# Minibinder mutants against a Hyphomicrobiales N-acetyltransferase

Target N-acetyltransferase: MRVAPELDGLEVREETGADTATIHNLVTCAFDSGLEARLVDRLRADGDLVLSLVAELNGKIVGYAGFSRLAIQGRALKATALAPVAVARTYRRRGIATALVREGIRRLEEADENLVFVLGDPPFYQRFGFDGRVARQYCAQWSGPAFMALELARRVEPDSRPKVQYPAAFDIFG

Starting binder: MSDEEIFREKKKEQREELLDEAKEKGLSDSKIKSFLYLFTQIFTTAFRDYFGDDIDEYFERRKEIKLEYLR

A model of the two together, with the target as the first chain:
Amino acid sequence: MRVAPELDGLEVREETGADTATIHNLVTCAFDSGLEARLVDRLRADGDLVLSLVAELNGKIVGYAGFSRLAIQGRALKATALAPVAVARTYRRRGIATALVREGIRRLEEADENLVFVLGDPPFYQRFGFDGRVARQYCAQWSGPAFMALELARRVEPDSRPKVQYPAAFDIFG
Amino acid sequence: MSDEEIFREKKKEQREELLDEAKEKGLSDSKIKSFLYLFTQIFTTAFRDYFGDDIDEYFERRKEIKLEYLR
Repeated sequence: MRVAPELDGLEVREETGADTATIHNLVTCAFDSGLEARLVDRLRADGDLVLSLVAELNGKIVGYAGFSRLAIQGRALKATALAPVAVARTYRRRGIATALVREGIRRLEEADENLVFVLGDPPFYQRFGFDGRVARQYCAQWSGPAFMALELARRVEPDSRPKVQYPAAFDIFG
Repeated sequence: MSDEEIFREKKKEQREELLDEAKEKGLSDSKIKSFLYLFTQIFTTAFRDYFGDDIDEYFERRKEIKLEYLR
């Protein structure tokens, strides 16, 4: 993982049980809302988190990225949803979100995952290879210009638009 | 006023504008909830690591993405 000079000592690691309250508070503050933090808590409780990564700098958790299991209807594809991505307000614009996303992708590649889906800012996510054209091959509730997908270990070319099924925890968003 | 305060103020203004547009187009409550989630994800993520442009230009570029969901 490449770290910008002002981030010497940044570590991206999996969460531990001791981190859960800190993650909740970080996500709540980053979004100015309890909804995304409740999403993470529910995904954890339901066993739906595939990766749950924290960024730690000088012993302080300063960022979070969650990757949760997605089901692809009628396909034996391993897919995850990247959400949420949160960075502590005083540590923004230092590349912490970039570090979290890159490390998450690297670990999912090692685990032979096929796809990662994201709903977010296209200029930011396109830098990692997320592509709306890939996402349009699937049917999802957030289909549209901000819905993107990244193909990982092997080429995926569905001959129809299979449905992407998000975990029940996402029902809080409608 | 700090960059964060300016960003949050403009985010609030654009959110209200786009929500009014969605209501004018008669979107269902479910589509409005999904639209608000999209709005949150775009702005919160982008502000964290990628805010190198003029703040007005930043908001204008992202407004078009959100308007596509309303078409």

All structures and binding effects below were computed, not measured.

## Tyr37Phe and Thr44Gln

Tyr37Phe with Thr44Gln left predicted binding about the same as for the starting baseline. In binder helix 2, Tyr37 had rested against target Leu119, Trp142 and Phe173, whereas Phe37 kept only Phe173. Gln44 gave up threonine's contact with target Phe31 and grazed Asp32. Neither mutation was retained.

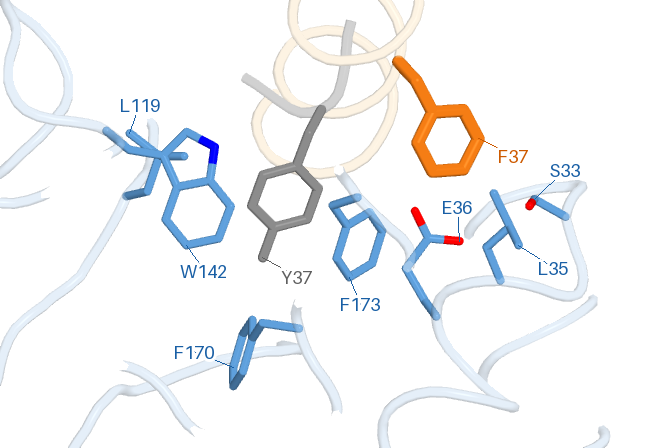
Tyr37Phe near target Leu119, Trp142 and Phe173, with the old side chain gray, the new one orange and target residues blue. Dashes in these pictures mark polar contacts in a single prediction; the text follows the consensus of the predictions, so the two can differ.

## Ile42Met and Tyr69Asn

Ile42Met with Tyr69Asn gave a predicted loss and no reliable pose. Ile42 had lain against target Gly120 and Ala146. Tyr69, in binder helix 3, had covered the target's Ser143–Ala146 loop and hydrogen-bonded to the backbone of Trp142 and Ala146, a reach that asparagine probably could not match.

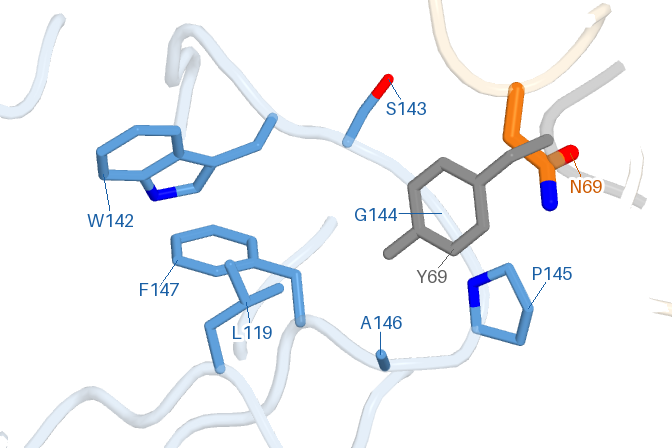
Tyr69Asn beside target Trp142 through Ala146.

## Asp49Val and Phe51Asp

The predicted effect of Asp49Val with Phe51Asp was roughly neutral. Valine lost the hydrogen bond from Asp49 to the backbone of target Ala97 and only brushed Val85, Val87 and Ala97. In the following binder loop, Asp51 contacted and hydrogen-bonded to target Arg93, as Phe51 had, suggesting that the ring was dispensable. The baseline stayed.

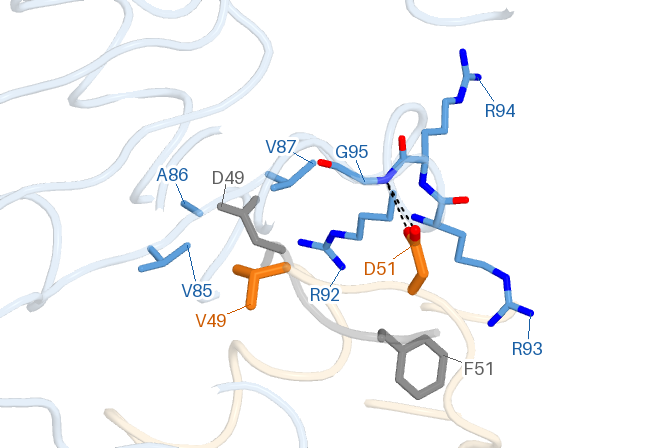
Asp49Val and Phe51Asp near target Val85, Val87 and Arg93.

## Gln41Tyr and Phe47Leu

With Gln41Tyr and Phe47Leu, predicted binding was weaker and the pose uncertain. Gln41 had only skimmed target Phe31, Glu36 and Leu119, while Phe47 had leaned on target Arg92. The bulkier tyrosine may have fitted poorly, but its effect was not isolated.

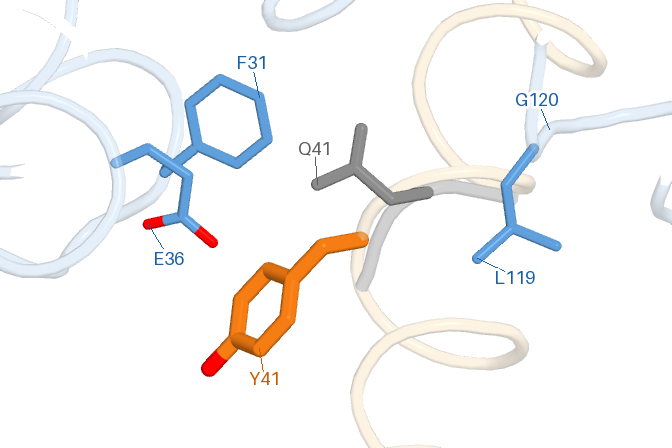
Gln41Tyr near target Phe31, Glu36 and Leu119.

## Glu4Gln and Ala46Glu

Glu4Gln and Ala46Glu were predicted to destabilize the complex, and no dependable pose emerged. Neutral glutamine removed the charge behind binder helix 1's salt bridge to target Arg89. Ala46 had lightly touched target Asp121, which might repel a glutamate.

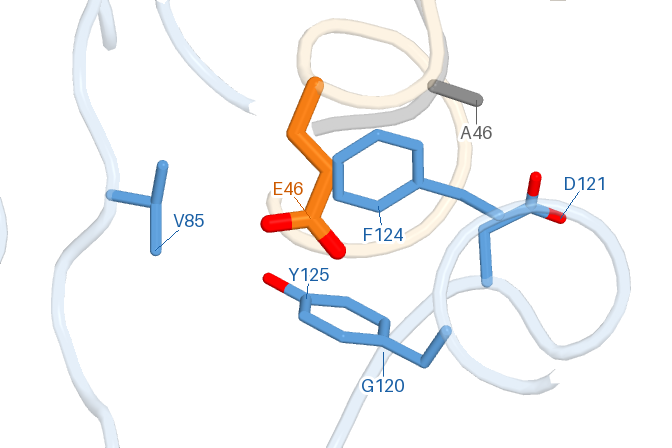
Ala46Glu near target Val85, Asp121 and Phe124.

## Glu4Gln, Lys33Ile, Leu38Phe and Tyr69Leu

The mutant combining Glu4Gln, Lys33Ile, Leu38Phe and Tyr69Leu was inferior by the score and could not be placed with confidence. Besides removing the acid at position 4 and the hydroxyl of Tyr69, it altered the residues lying against target Phe173 and Gly174 (Lys33) and Leu119 (Leu38). No single cause could be assigned.

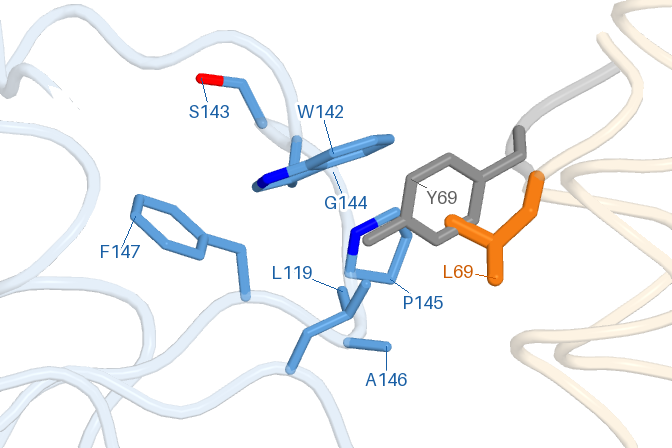
Tyr69Leu beside target Trp142 through Ala146.

## Tyr37Trp and Ala46Leu

Tyr37Trp with Ala46Leu produced essentially no predicted change. The larger indole added target Glu36 and Phe170 to tyrosine's partners, and Leu46 reached target Val85 and Phe124, while binder Phe51 lost its packing against target Arg93. The added bulk was accommodated but not retained.

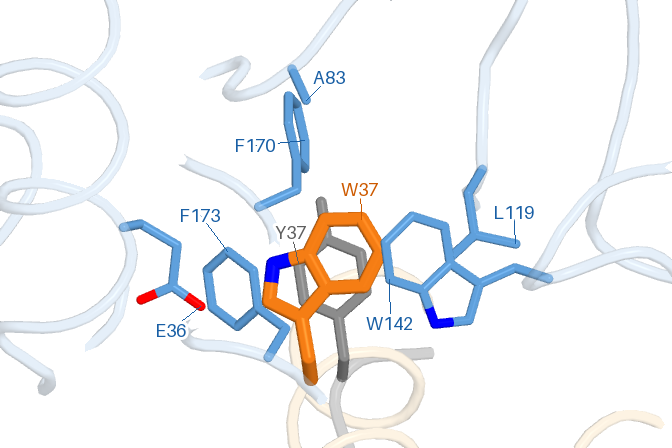
Tyr37Trp among target Leu119, Trp142, Phe170 and Phe173.

## Phe47Met and Tyr69Met

For Phe47Met with Tyr69Met, the predicted effect was negative and the pose unresolved. Flexible chains replaced the rings against target Arg92 and the Ser143–Ala146 loop. Methionine also lacks the hydroxyl that probably helped anchor Tyr69.

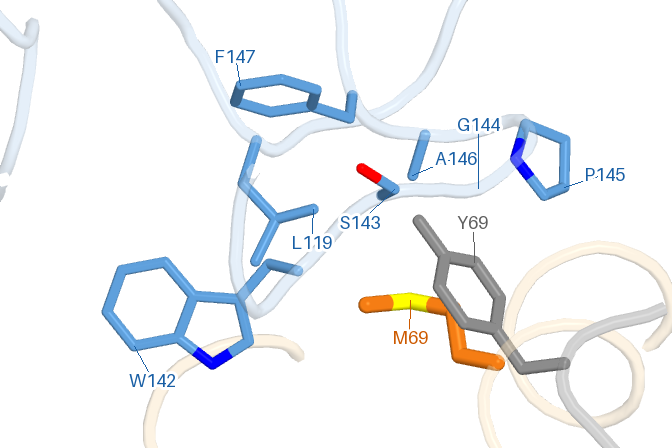
Tyr69Met beside target Trp142 through Ala146.

## Tyr37Arg and Tyr69Leu

Tyr37Arg with Tyr69Leu weakened predicted binding, leaving no trustworthy pose. Arginine introduced a charge where a ring had met nonpolar target Leu119, Trp142 and Phe173, plausibly a poor match. The accompanying loss of Tyr69 could equally have been responsible.

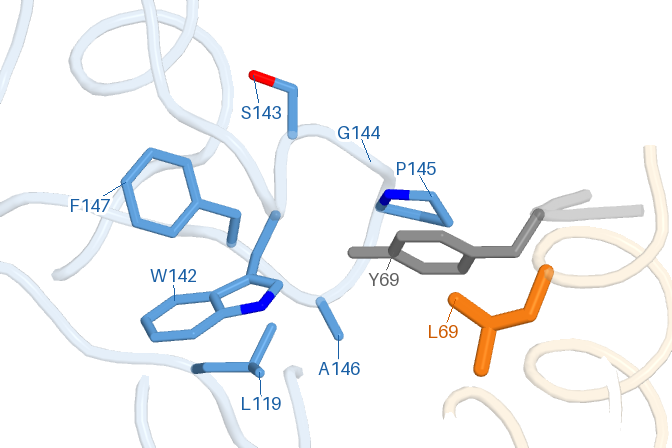
Tyr69Leu near target Trp142, Pro145 and Ala146.

## Lys33Leu and Ile42Tyr

Lys33Leu and Ile42Tyr brought a predicted loss, with the binder's position in doubt. Lys33 had contacted target Phe173 and Gly174. Ile42 had sat against the small target residues Gly120 and Ala146, where a tyrosine ring may have lacked room.

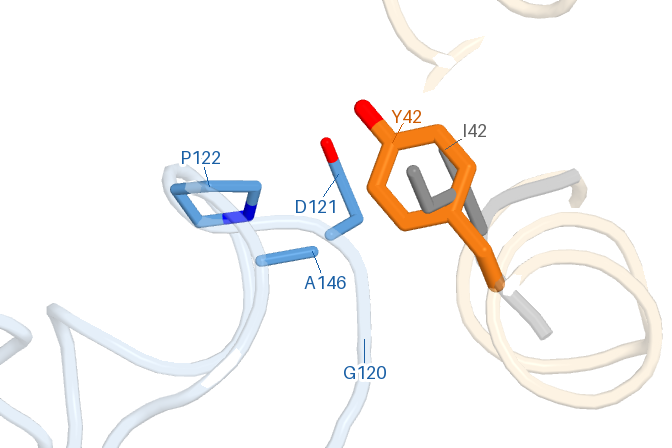
Ile42Tyr near target Gly120, Asp121 and Ala146.

## Ile42Phe, Arg48Glu, Phe51Asn and Tyr69Lys

Together, Ile42Phe, Arg48Glu, Phe51Asn and Tyr69Lys were inferior by the score and yielded no reliable pose. Glu48 could have relieved repulsion between binder Arg48 and target Arg92. Any such benefit may have been outweighed by replacing Ile42, Tyr69 or the Phe51 ring beside target Arg93.

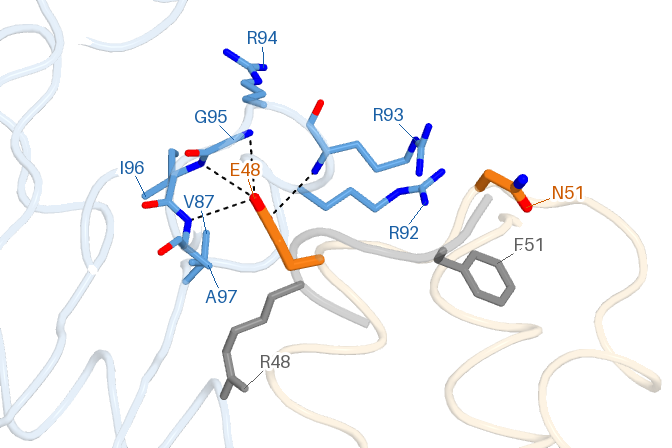
Arg48Glu and Phe51Asn near target Arg92, Arg93 and Ala97.

## Glu4Asp, Tyr37Phe, Phe47Ser and Phe51Asp

Glu4Asp, Tyr37Phe, Phe47Ser and Phe51Asp gave a predicted gain and formed the new baseline. Asp4 made salt bridges to both target Arg89 and Arg92, and Phe37 added target Phe170 to tyrosine's contacts. Ser47 lay against target Asp121 instead of Arg92, and Asp51 only grazed target Arg93. Binder Gln41, Thr45 and Ala46 newly engaged target Leu119, Val87 and Val85, respectively.

Tyr37Phe and Phe51Asp had each appeared in neutral mutants, so the gain may have depended on the other two mutations or on the combination.

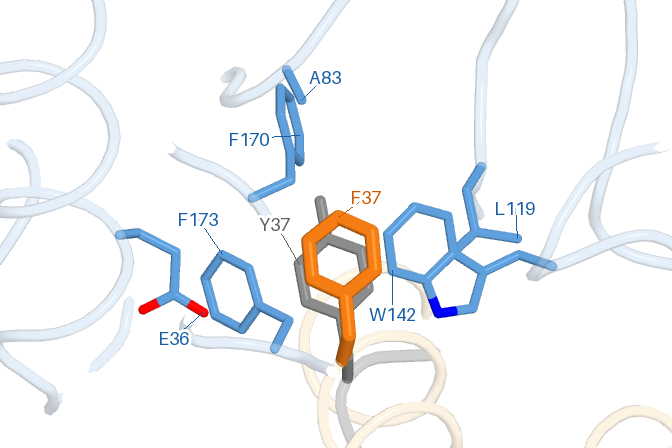
Tyr37Phe among target Leu119, Trp142, Phe170 and Phe173.

## Arg8Tyr and Ala46Ser

With Arg8Tyr and Ala46Ser, predicted binding was weaker. Tyr8 touched target Asp32 but could not keep arginine's salt bridge to it, and binder Asp4 lost its bridge to target Arg92. These losses apparently outweighed the new contacts of Ser46 with target Ala30 and Phe31 and its hydrogen bonds to the Val85 and Val87 backbone.

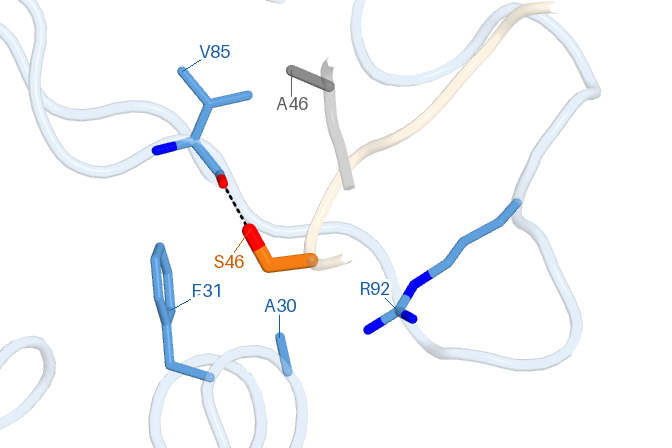
Ala46Ser near target Ala30, Phe31 and Val85.

## Thr40Trp, Ala46Asp, Arg48Gly and Arg61Lys

Thr40Trp, Ala46Asp, Arg48Gly and Arg61Lys caused a large predicted loss. Trp40 forfeited threonine's hydrogen bond to target Glu36. Asp46 left target Val85 and paired with Arg92, which binder Asp4 no longer bridged. Gly48 scarcely reached target Arg93, and glycine may have loosened helix 2. Lys61 lost arginine's faint contact with target Pro123.

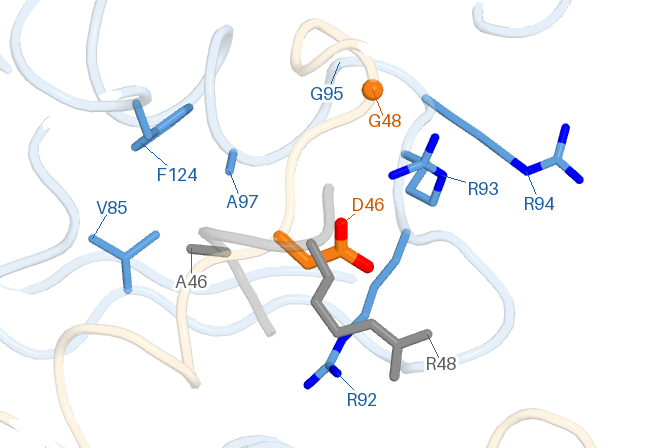
Ala46Asp and Arg48Gly near target Val85, Arg92 and Arg93.

## Phe37Val and Asp51Lys

The predicted effect of Phe37Val with Asp51Lys was negative. Valine kept target Phe173 and touched Leu35 but lost Leu119, Trp142 and Phe170, probably being too small to span that patch. Lys51, like aspartate, only brushed target Arg93, though now with like charge. Binder Ser34 also lost its hydrogen bond to target Trp142.

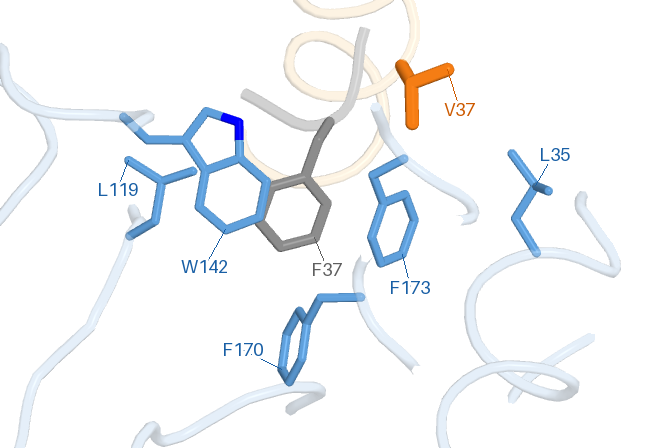
Phe37Val near target Leu35, Leu119, Trp142 and Phe173.

## Leu38Val and Thr45Asp

Leu38Val with Thr45Asp made predicted binding much stronger and became the baseline. The shorter Val38 kept target Leu119 and added Trp142. Thr45 had touched target Ala30 and hydrogen-bonded to the Val87 backbone; Asp45 instead formed a salt bridge with Arg89 and lay against Arg92. Binder Gln41 replaced Thr40 in hydrogen-bonding to target Glu36. Charge pairing and closer nonpolar packing may both have contributed.

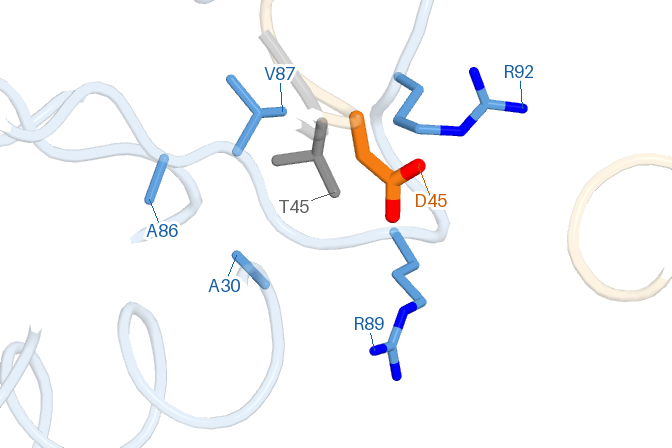
Thr45Asp near target Val87, Arg89 and Arg92.

## Phe43Met and Arg71Lys

Phe43Met and Arg71Lys gave a large predicted gain and were carried forward. Neither position, in helix 2 or at the binder's C-terminus, had steady target contact before or after, so direct contacts did not explain the result.

Elsewhere, binder Lys11 gained a salt bridge to target Asp32, and Ile42 settled against target Gly120 and Asp121. Binder Asp45 left target Arg89 and Arg92 to hydrogen-bond with Tyr125 and the Asp121 backbone. Altered packing within the binder may have shifted its pose.

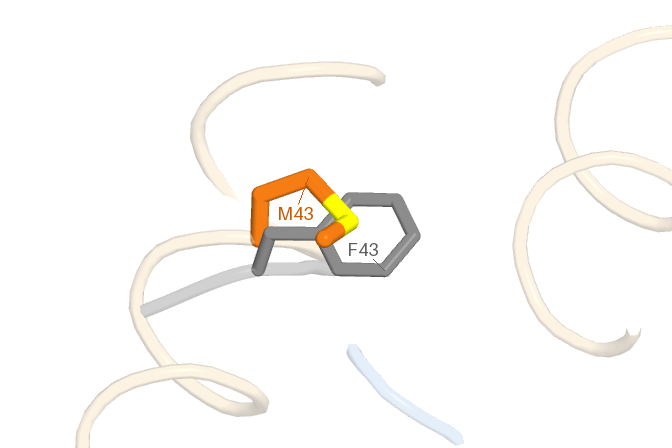
Phe43Met, with no target residue near enough to be drawn.

## Asp4Glu and Asp45Arg

Asp4Glu with Asp45Arg was predicted to destabilize the complex. Glu4 formed a salt bridge with target Arg89 in place of Arg92. Arg45 abandoned the hydrogen bonds to target Asp121 and Tyr125 and lay near Arg92 and Arg93, where repulsion was likely. The new contacts of binder Lys11 and Ile42 also disappeared.

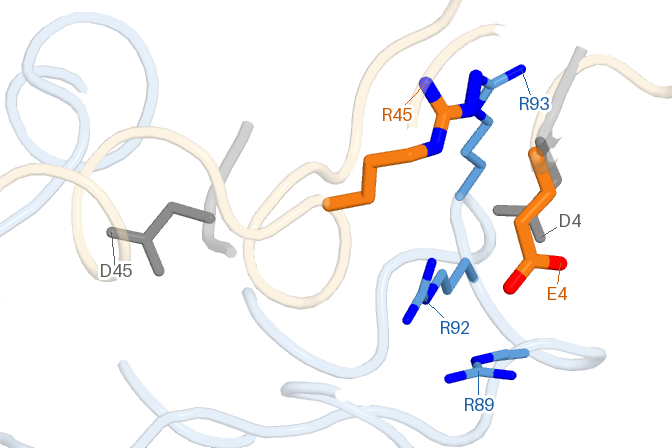
Asp45Arg and Asp4Glu near target Arg89, Arg92 and Arg93.

## Final design

The best design combined Glu4Asp, Tyr37Phe, Leu38Val, Phe43Met, Thr45Asp, Phe47Ser, Phe51Asp and Arg71Lys. Its predicted binding was far stronger than the starting binder's, with a confidently modelled interface.

Final binder: MSDDEIFREKKKEQREELLDEAKEKGLSDSKIKSFLFVFTQIMTDASRDYDGDDIDEYFERRKEIKLEYLK

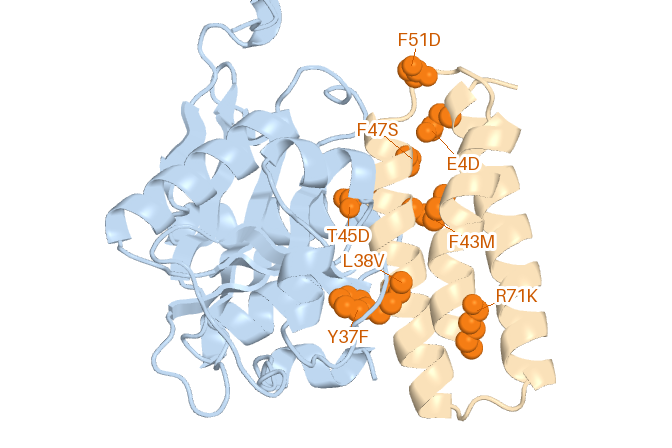
The final complex, with the target pale blue, the binder pale orange and side chains differing from the start as orange spheres.

## What the predictions favored

In binder helix 2, the predictions favored an aromatic ring at position 37 against target Leu119, Trp142, Phe170 and Phe173, with valine beside it at 38. They also favored Ile42 against target Gly120 and Ala146, and aspartate at 45 near target Tyr125. Ser47 hydrogen-bonded to target Arg92 in the final model, and Gln41 to Glu36.

Helix 1 supplied complementary charges: an acid at position 4 for target Arg89 or Arg92, and Arg8 and Lys11 for target Asp32. In helix 3, Arg62 paired with target Asp121, while Tyr69 covered the Trp142–Ala146 segment and hydrogen-bonded to its backbone.

Mutants that replaced binder Tyr69 or Ile42, neutralized position 4 or 8, removed the ring at 37 or put arginine at 45 all had weaker predicted binding. These are the changes to avoid, although each was tested only alongside other mutations.